Biochemist: The target is a type II toxin-antitoxin system RelE/ParE family toxin from Cytophagales.

Target sequence: MQKNLEYDVEFTFHAREDIREIVLWYRNEVEGLEDRFLISLKSSIDLIARNPTNYQVNFGVIRSILLNRFPYRVYYFIEEKVIKILAVIHLKRSPRYIRKRLK

Starting binder sequence: DSSSSSSGSSKARRIRRRFRKLYRAAKKLMAENDDDEEIAKKLLEVASKVPDAGSKTTSKEMALFIYLALRLGYSEEEIEEMFRDQ

Predicted complex (target, then binder):
């Protein structure tokens, strides 16, 4: 009885700011690259929306998916029928990754 | 009557107070518990009692983001800065 598996997707304010900063960064590096990032992001959001519980539980209720072809992870949680995108974070820029490299 | 500039400063102060309350709750729960599900559940209970105050970020969203950032190794200063423009 899974007729309401279609979830609305909402972006938190912080997630929208993450995406904006990434888009500006890629556009400044190579014009047009930001469009490829957005395509990859949309594809990952669509995958989440189809099967929101299918992806790795990271920290309690927080789940994540790795973007295809871009080194970013999308973190999200589910609140009733709404998928809330919490953050979009670069794999190599997290403090946890940096500290592992220094050891 | 120049209350408009005071209004902007008042919003930033409310966001900082909300952040510090939720941050302290997250740190305390992490010190007291090893189970991510239990920490997140209790943190969301704390967040449910904290008014959103018309912020662009709800207390639940802020609480979960703080917890995520702590688990990823961000410092208090780094996390607080992420909410400066809320």
């Amino acid at each position: 009885m899974q007729k309401n598996l279609e979830y609305d997707v909402e972006f938190t304010f912080h997630a929208r700011e993450d995406i904006r900063e990434i888009v500006l960064w890629y556009r400044n590096e190579v014009e047009g690259l930001e469009d490829r990032f957005l395509i990859s992001l949309k594809s990952s959001i669509d995958l989440i929306a189809r099967n929101p519980t299918n992806y790795q539980v990271n920290f309690g209720v927080i789940r994540s998916i790795l973007l295809n072809r871009f080194p970013y992870r999308v973190y999200y949680f589910i609140e009733e029928k709404v998928i809330k995108i919490l953050a979009v974070i670069h794999l190599k820029r997290s403090p946890r990754y940096i500290r592992k490299r220094l050891k | 009557d120049s209350s408009s500039s005071s209004s902007g400063s008042s919003k930033a102060r409310r966001i900082r107070r909300r952040f510090r309350k939720l941050y302290r709750a997250a740190k305390k729960l992490m010190a007291e518990n090893d189970d991510d599900e239990e920490i997140a559940k209790k943190l969301l209970e704390v967040a449910s009692k904290v008014p959103d105050a018309g912020s662009k970020t709800t207390s639940k969203e802020m609480a979960l983001f703080i917890y995520l950032a702590l688990r990823l190794g961000y410092s208090e200063e780094e996390i607080e800065e992420m909410f400066r423009d809320q």

Structural biologist: Every structure and binding outcome here is computed rather than measured.

Biochemist: Summarise the predicted binding consequence of changing the binder's F to Y at position 65 and L to W at position 72.

Structural biologist: Greatly reduced binding. In the starting design, these helix 3 residues cover much of the target: F65 lies against its H14, L86 and A87, and L72 against its F59, Y75 and I89. The variant has no reliable modelled placement. Crowding is plausible, but either substitution could be responsible.

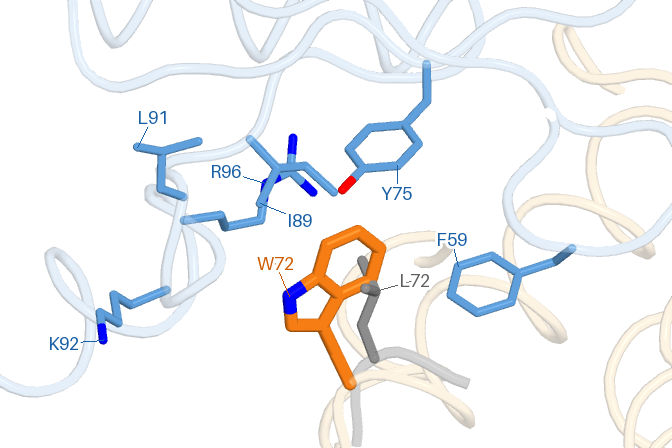
L to W at position 72 near target F59, Y75, I89 and R96, with the old side chain gray, the new one orange and target residues blue. Only one of the repeated predictions is pictured each time, with dashes for its possible hydrogen bonds; a bond that most other predictions lack is treated as absent in the text.

Biochemist: Will E to H at position 37 with R to Q at position 71 let the binder engage the target more strongly?

Structural biologist: No, less strongly, by prediction. Position 37, in helix 2, only grazes the target either way. Q71 keeps arginine's packing on target F59 and its backbone hydrogen bond to R96. Binder L72 does lose target Y75, but the cause is unclear.

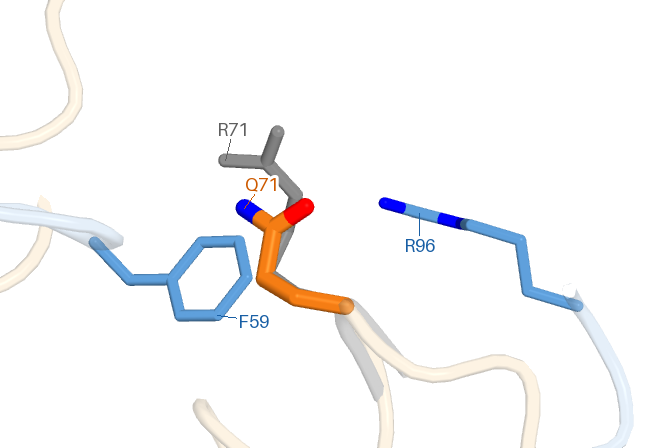
R to Q at position 71, with target F59 and R96.

Biochemist: Does E to D at position 61 render the binder less effective at binding?

Structural biologist: Yes, less effective in the model. Aspartate keeps the contact with target T12 and the salt bridge to K84, but binder L64 loses target V61, and binder L68 loses L86. Perhaps reaching K84 with a shorter side chain shifts helix 3.

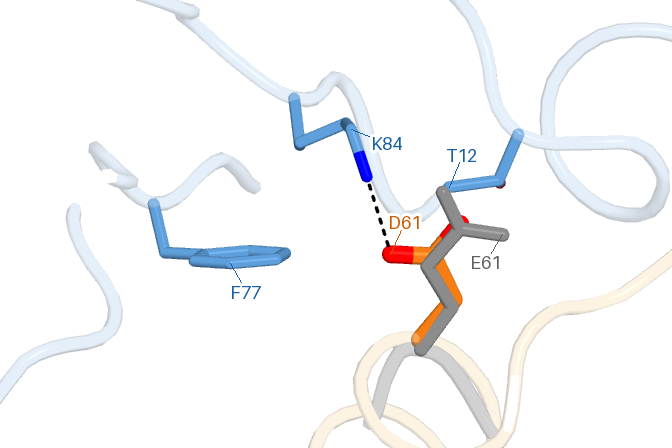
E to D at position 61, with target T12, F77 and K84.

Biochemist: Is E to N at position 78 likely to make the binder stickier?

Structural biologist: No, likely unchanged. This helix 4 glutamate only brushes target P95, and asparagine makes no lasting contact, so little seems to be at stake.

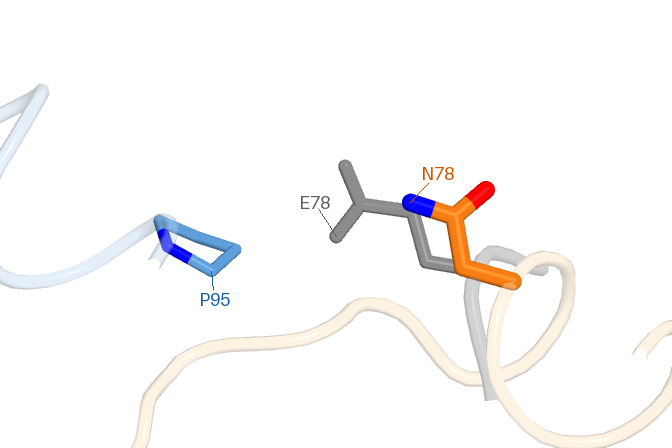
E to N at position 78, with target P95.

Biochemist: Determine whether predicted binding rises after Y to R at position 67.

Structural biologist: No, it falls steeply. The helix 3 tyrosine rests against F59 in a target loop, and with arginine the complex cannot be placed with confidence. A flexible, charged side chain is probably a poor partner for that ring.

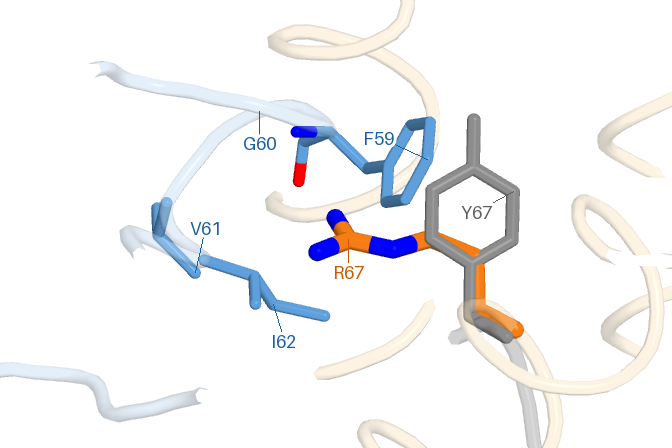
Y to R at position 67, laid onto the earlier design's pose, with target F59, G60, V61 and I62.

Biochemist: Is binding diminished with F to H at position 65 and R to A at position 71?

Structural biologist: Yes, sharply diminished in the prediction. The smaller, more polar histidine keeps target H14 but loses L86 and A87 on the strands. A71 still touches target F59, without the backbone hydrogen bond to R96. Both losses may contribute.

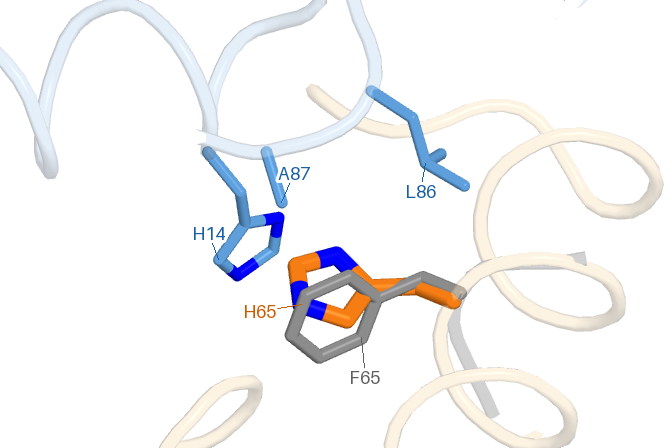
F to H at position 65, with target H14, L86 and A87.

Biochemist: Summarise the consequence of E to D at position 37 with F to A at position 65.

Structural biologist: Reduced predicted binding. D37 skims target G60 just as glutamate does, while A65 retains only target L86, giving up H14 and A87. The missing ring is the likelier cause, though it is not tested alone.

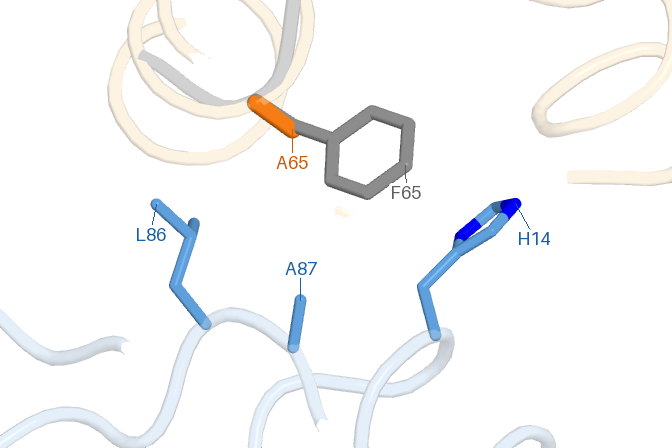
F to A at position 65, with target H14, L86 and A87.

Biochemist: Will L to F at position 64 let the binder engage more strongly?

Structural biologist: No, far less strongly, the model suggests. Leucine nestles among target V61, I62 and F77, and phenylalanine yields no dependable arrangement. Both are hydrophobic, so I infer that the ring is too bulky or the wrong shape.

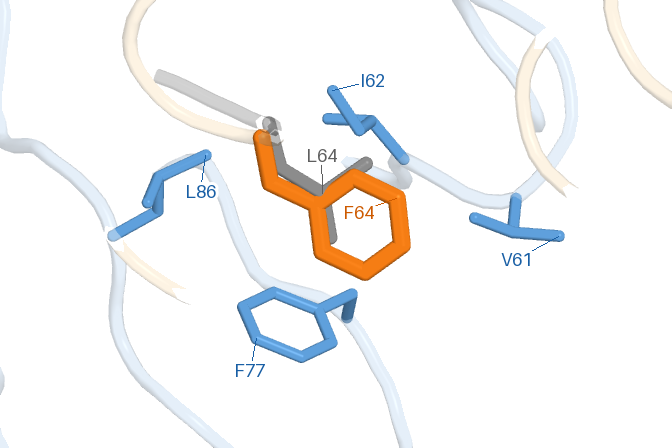
L to F at position 64, with target V61, I62, F77 and L86.

Biochemist: Do F to W at position 65 and R to Y at position 71 render the binder less effective?

Structural biologist: Yes, it is predicted to be much less effective. W65 keeps target H14 and L86 but loses A87, and Y71 keeps F59 without the backbone bond to R96. Binder L72 trades target F59 for P95, and binder Y74 gains R93, while the salt bridge to target K84 and the packing on V61 disappear. The larger rings may be displacing helix 3.

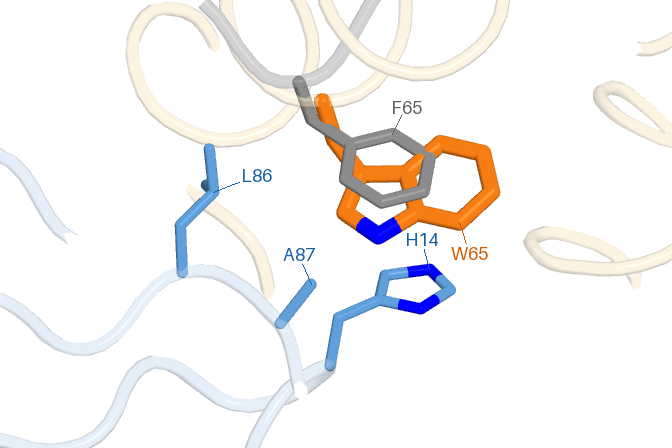
F to W at position 65, with target H14, L86 and A87.

Biochemist: Is E to A at position 37 with E to N at position 61 likely to make it stickier?

Structural biologist: No, likely less sticky. A37 remains at the fringe, by target G60. N61 still touches target T12 but, being neutral, forms no salt bridge with K84. Aspartate also fares worse here, so length may matter as well as charge.

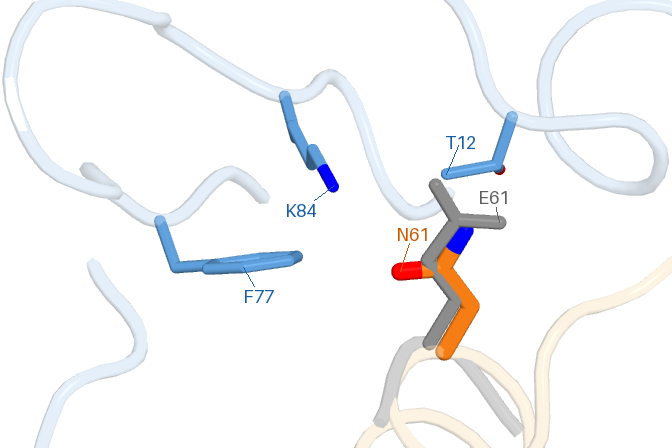
E to N at position 61, with target T12, F77 and K84.

Biochemist: Determine whether binding rises after L to N at position 72.

Structural biologist: No, computed binding falls a long way. Asparagine only grazes target F59, Y75 and I89, which leucine packs against, and the backbone-to-backbone hydrogen bond with R96 goes. Binder L68 picks up I89, apparently without compensating. This patch seems to suit a nonpolar side chain of leucine's size.

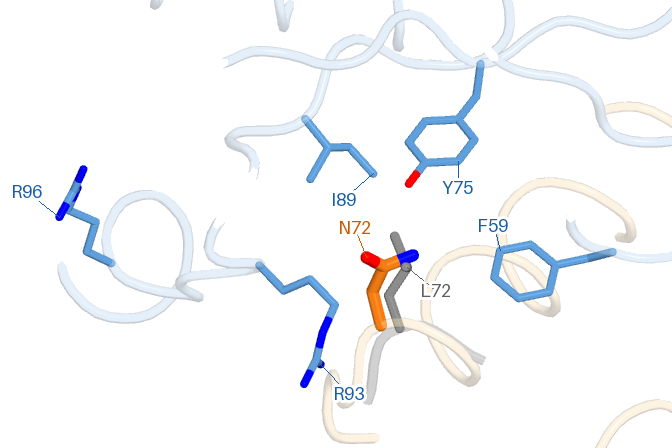
L to N at position 72, with target F59, Y75, I89, R93 and R96.

Biochemist: Is binding diminished with R to Y at position 71 and D to I at position 85?

Structural biologist: Yes, heavily diminished in the model. Y71 again keeps target F59 and loses the bond to R96, while binder L72 comes away from F59 and Y75. Position 85, in the terminal loop, loses only a faint touch on target F13. Both variants with Y71 disturb L72, which casts suspicion on the tyrosine without isolating it.

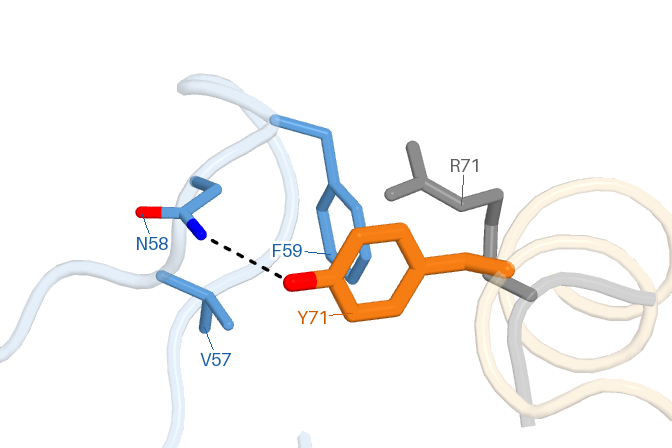
R to Y at position 71, with target V57, N58 and F59.

Biochemist: Summarise the consequence of A to S at position 40.

Structural biologist: Enhanced predicted binding, and this becomes the running best. The helix 2 alanine hardly reaches target G60 and V61. Serine packs against V61 and hydrogen-bonds to its backbone, and binder K41 now meets V61 too. A small hydroxyl seems well suited to this loop's available backbone.

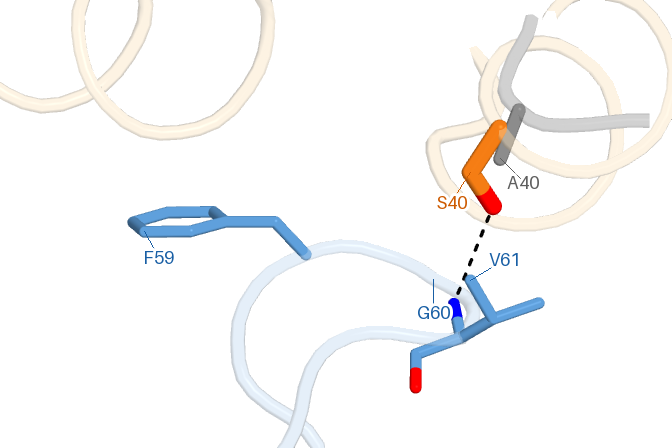
A to S at position 40, with target F59, G60 and V61.

Biochemist: Keeping S40, will Y to F at position 67 with A to K at position 69 let it engage more strongly?

Structural biologist: Yes, more strongly by prediction, so both substitutions join the running best. F67 lies against target F59 as tyrosine does. K69, also in helix 3, brushes target I89, where alanine has no steady contact, and binder F65 loses target A87. These contacts don't explain the gain.

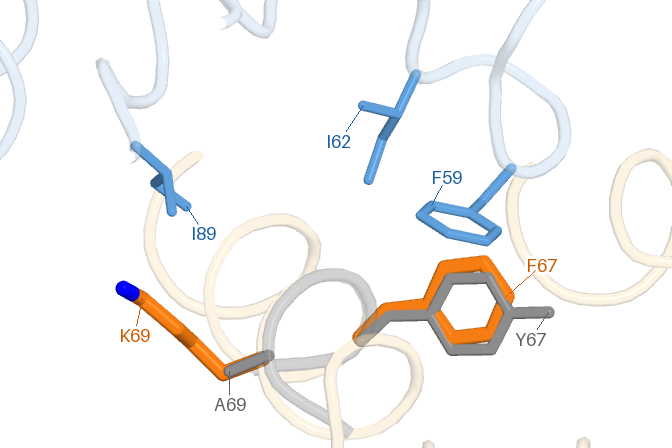
Y to F at position 67 and A to K at position 69, with target F59, I62 and I89.

Biochemist: Does S to T at position 59 render the binder less effective?

Structural biologist: No; it is predicted to be about equally effective. Neither side chain at this helix 3 position keeps contact with the target, so the extra methyl probably has nothing to act on. Serine stays.

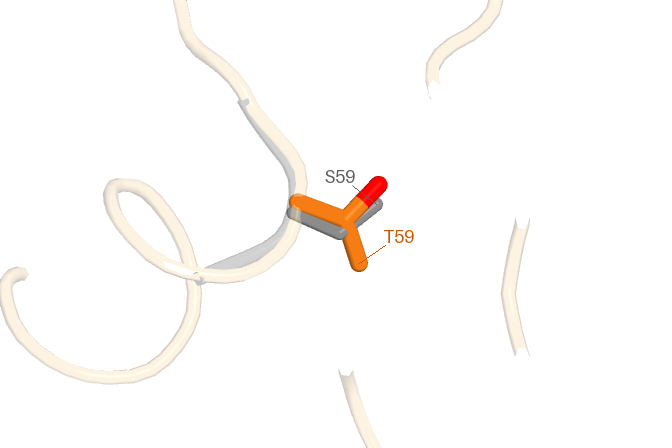
S to T at position 59, with no target residue close enough to draw.

Biochemist: Is E to A at position 37 with L to I at position 64 likely to make it stickier?

Structural biologist: No, likely unchanged, so neither is kept. A37 still skims target G60. I64 retains target V61, I62 and F77 and adds L86. Binder L44 replaces K41 against V61, while binder E61 packs less on target K84 and nears the like-charged E10. Unlike phenylalanine, an aliphatic side chain of the same size appears to fit.

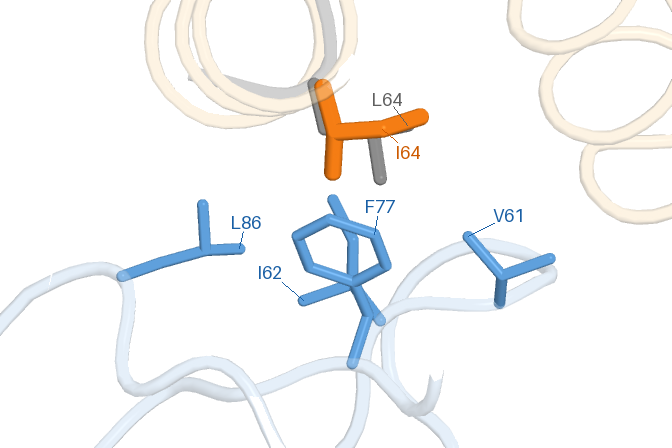
L to I at position 64, with target V61, I62, F77 and L86.

Biochemist: Determine whether binding rises after G to Q at position 73.

Structural biologist: No, it stays flat in the prediction, and glycine remains. In this loop after helix 3, glycine's backbone hydrogen-bonds to target R99. Glutamine loses that and merely grazes R93, but binder L72 gains a backbone hydrogen bond to R93. The exchange may roughly balance.

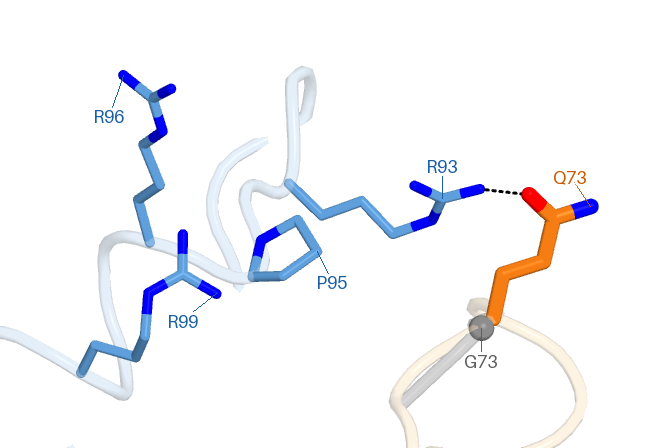
G to Q at position 73, with target R93, P95, R96 and R99.

Biochemist: Is binding diminished with S to A at position 40 and L to Q at position 72?

Structural biologist: Yes, the model has it diminished. A40 gives up the hydrogen bond to target V61, and binder K41 loses V61 too. Q72 exchanges target F59 and the backbone bond with R96 for packing on I89 and P95 and a hydrogen bond to the backbone of R93. Undoing the helpful serine probably costs something, so glutamine's share is uncertain.

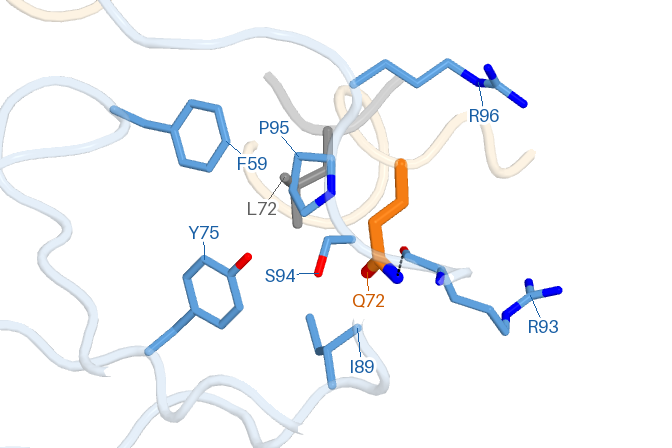
L to Q at position 72, with target F59, Y75, I89, R93, P95 and R96.

Biochemist: Summarise the consequence of F to Y at position 67.

Structural biologist: Essentially unaltered predicted binding, so phenylalanine stays. Tyrosine touches target F59 and I62 only lightly, and binder R71 approaches the like-charged target R96. Since restoring the hydroxyl costs little, K69 may account for more of the earlier paired gain.

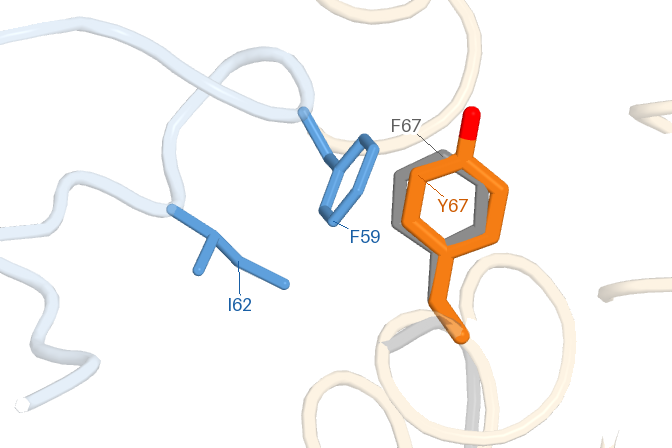
F to Y at position 67, with target F59 and I62.

Biochemist: Which design is best overall?

Structural biologist: The one with A to S at position 40, Y to F at position 67 and A to K at position 69. It is predicted to bind far better than the start, with a confidently modelled interface.

Final binder sequence: DSSSSSSGSSKARRIRRRFRKLYRAAKKLMAENDDDEEISKKLLEVASKVPDAGSKTTSKEMALFIFLKLRLGYSEEEIEEMFRDQ

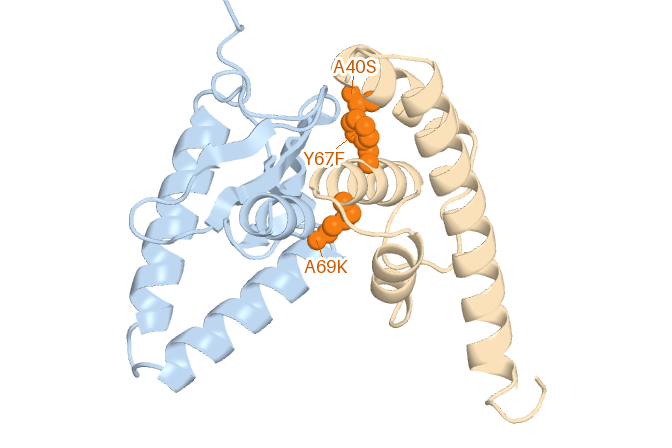
The whole final complex, with the target pale blue, the binder pale orange and side chains that differ from the start as orange spheres.

Biochemist: What does this target want from a binder?

Structural biologist: The predictions favor a closely fitted, largely hydrophobic face on helix 3. That means leucine or isoleucine at position 64 against target V61, I62 and F77, an aromatic ring at 67 against F59, and leucine at 72 beside F59, its backbone bonded to R96. Binder L68, never varied, lies against target F59, Y75 and L86. Phenylalanine at 65, against target H14 and L86, and arginine at 71 look worth keeping, though both are only ever changed alongside another residue.

Around that face, the predictions favor glutamate at 61 to reach target K84, serine at 40 to bond with the backbone of target V61 and, less certainly, lysine at 69. Binder positions 59, 73 and 78 tolerate the substitutions tried. The changes to avoid are a ring at 64, arginine at 67, a shorter side chain at 61, a small polar residue at 72 and, probably, larger rings at 65, 71 or 72.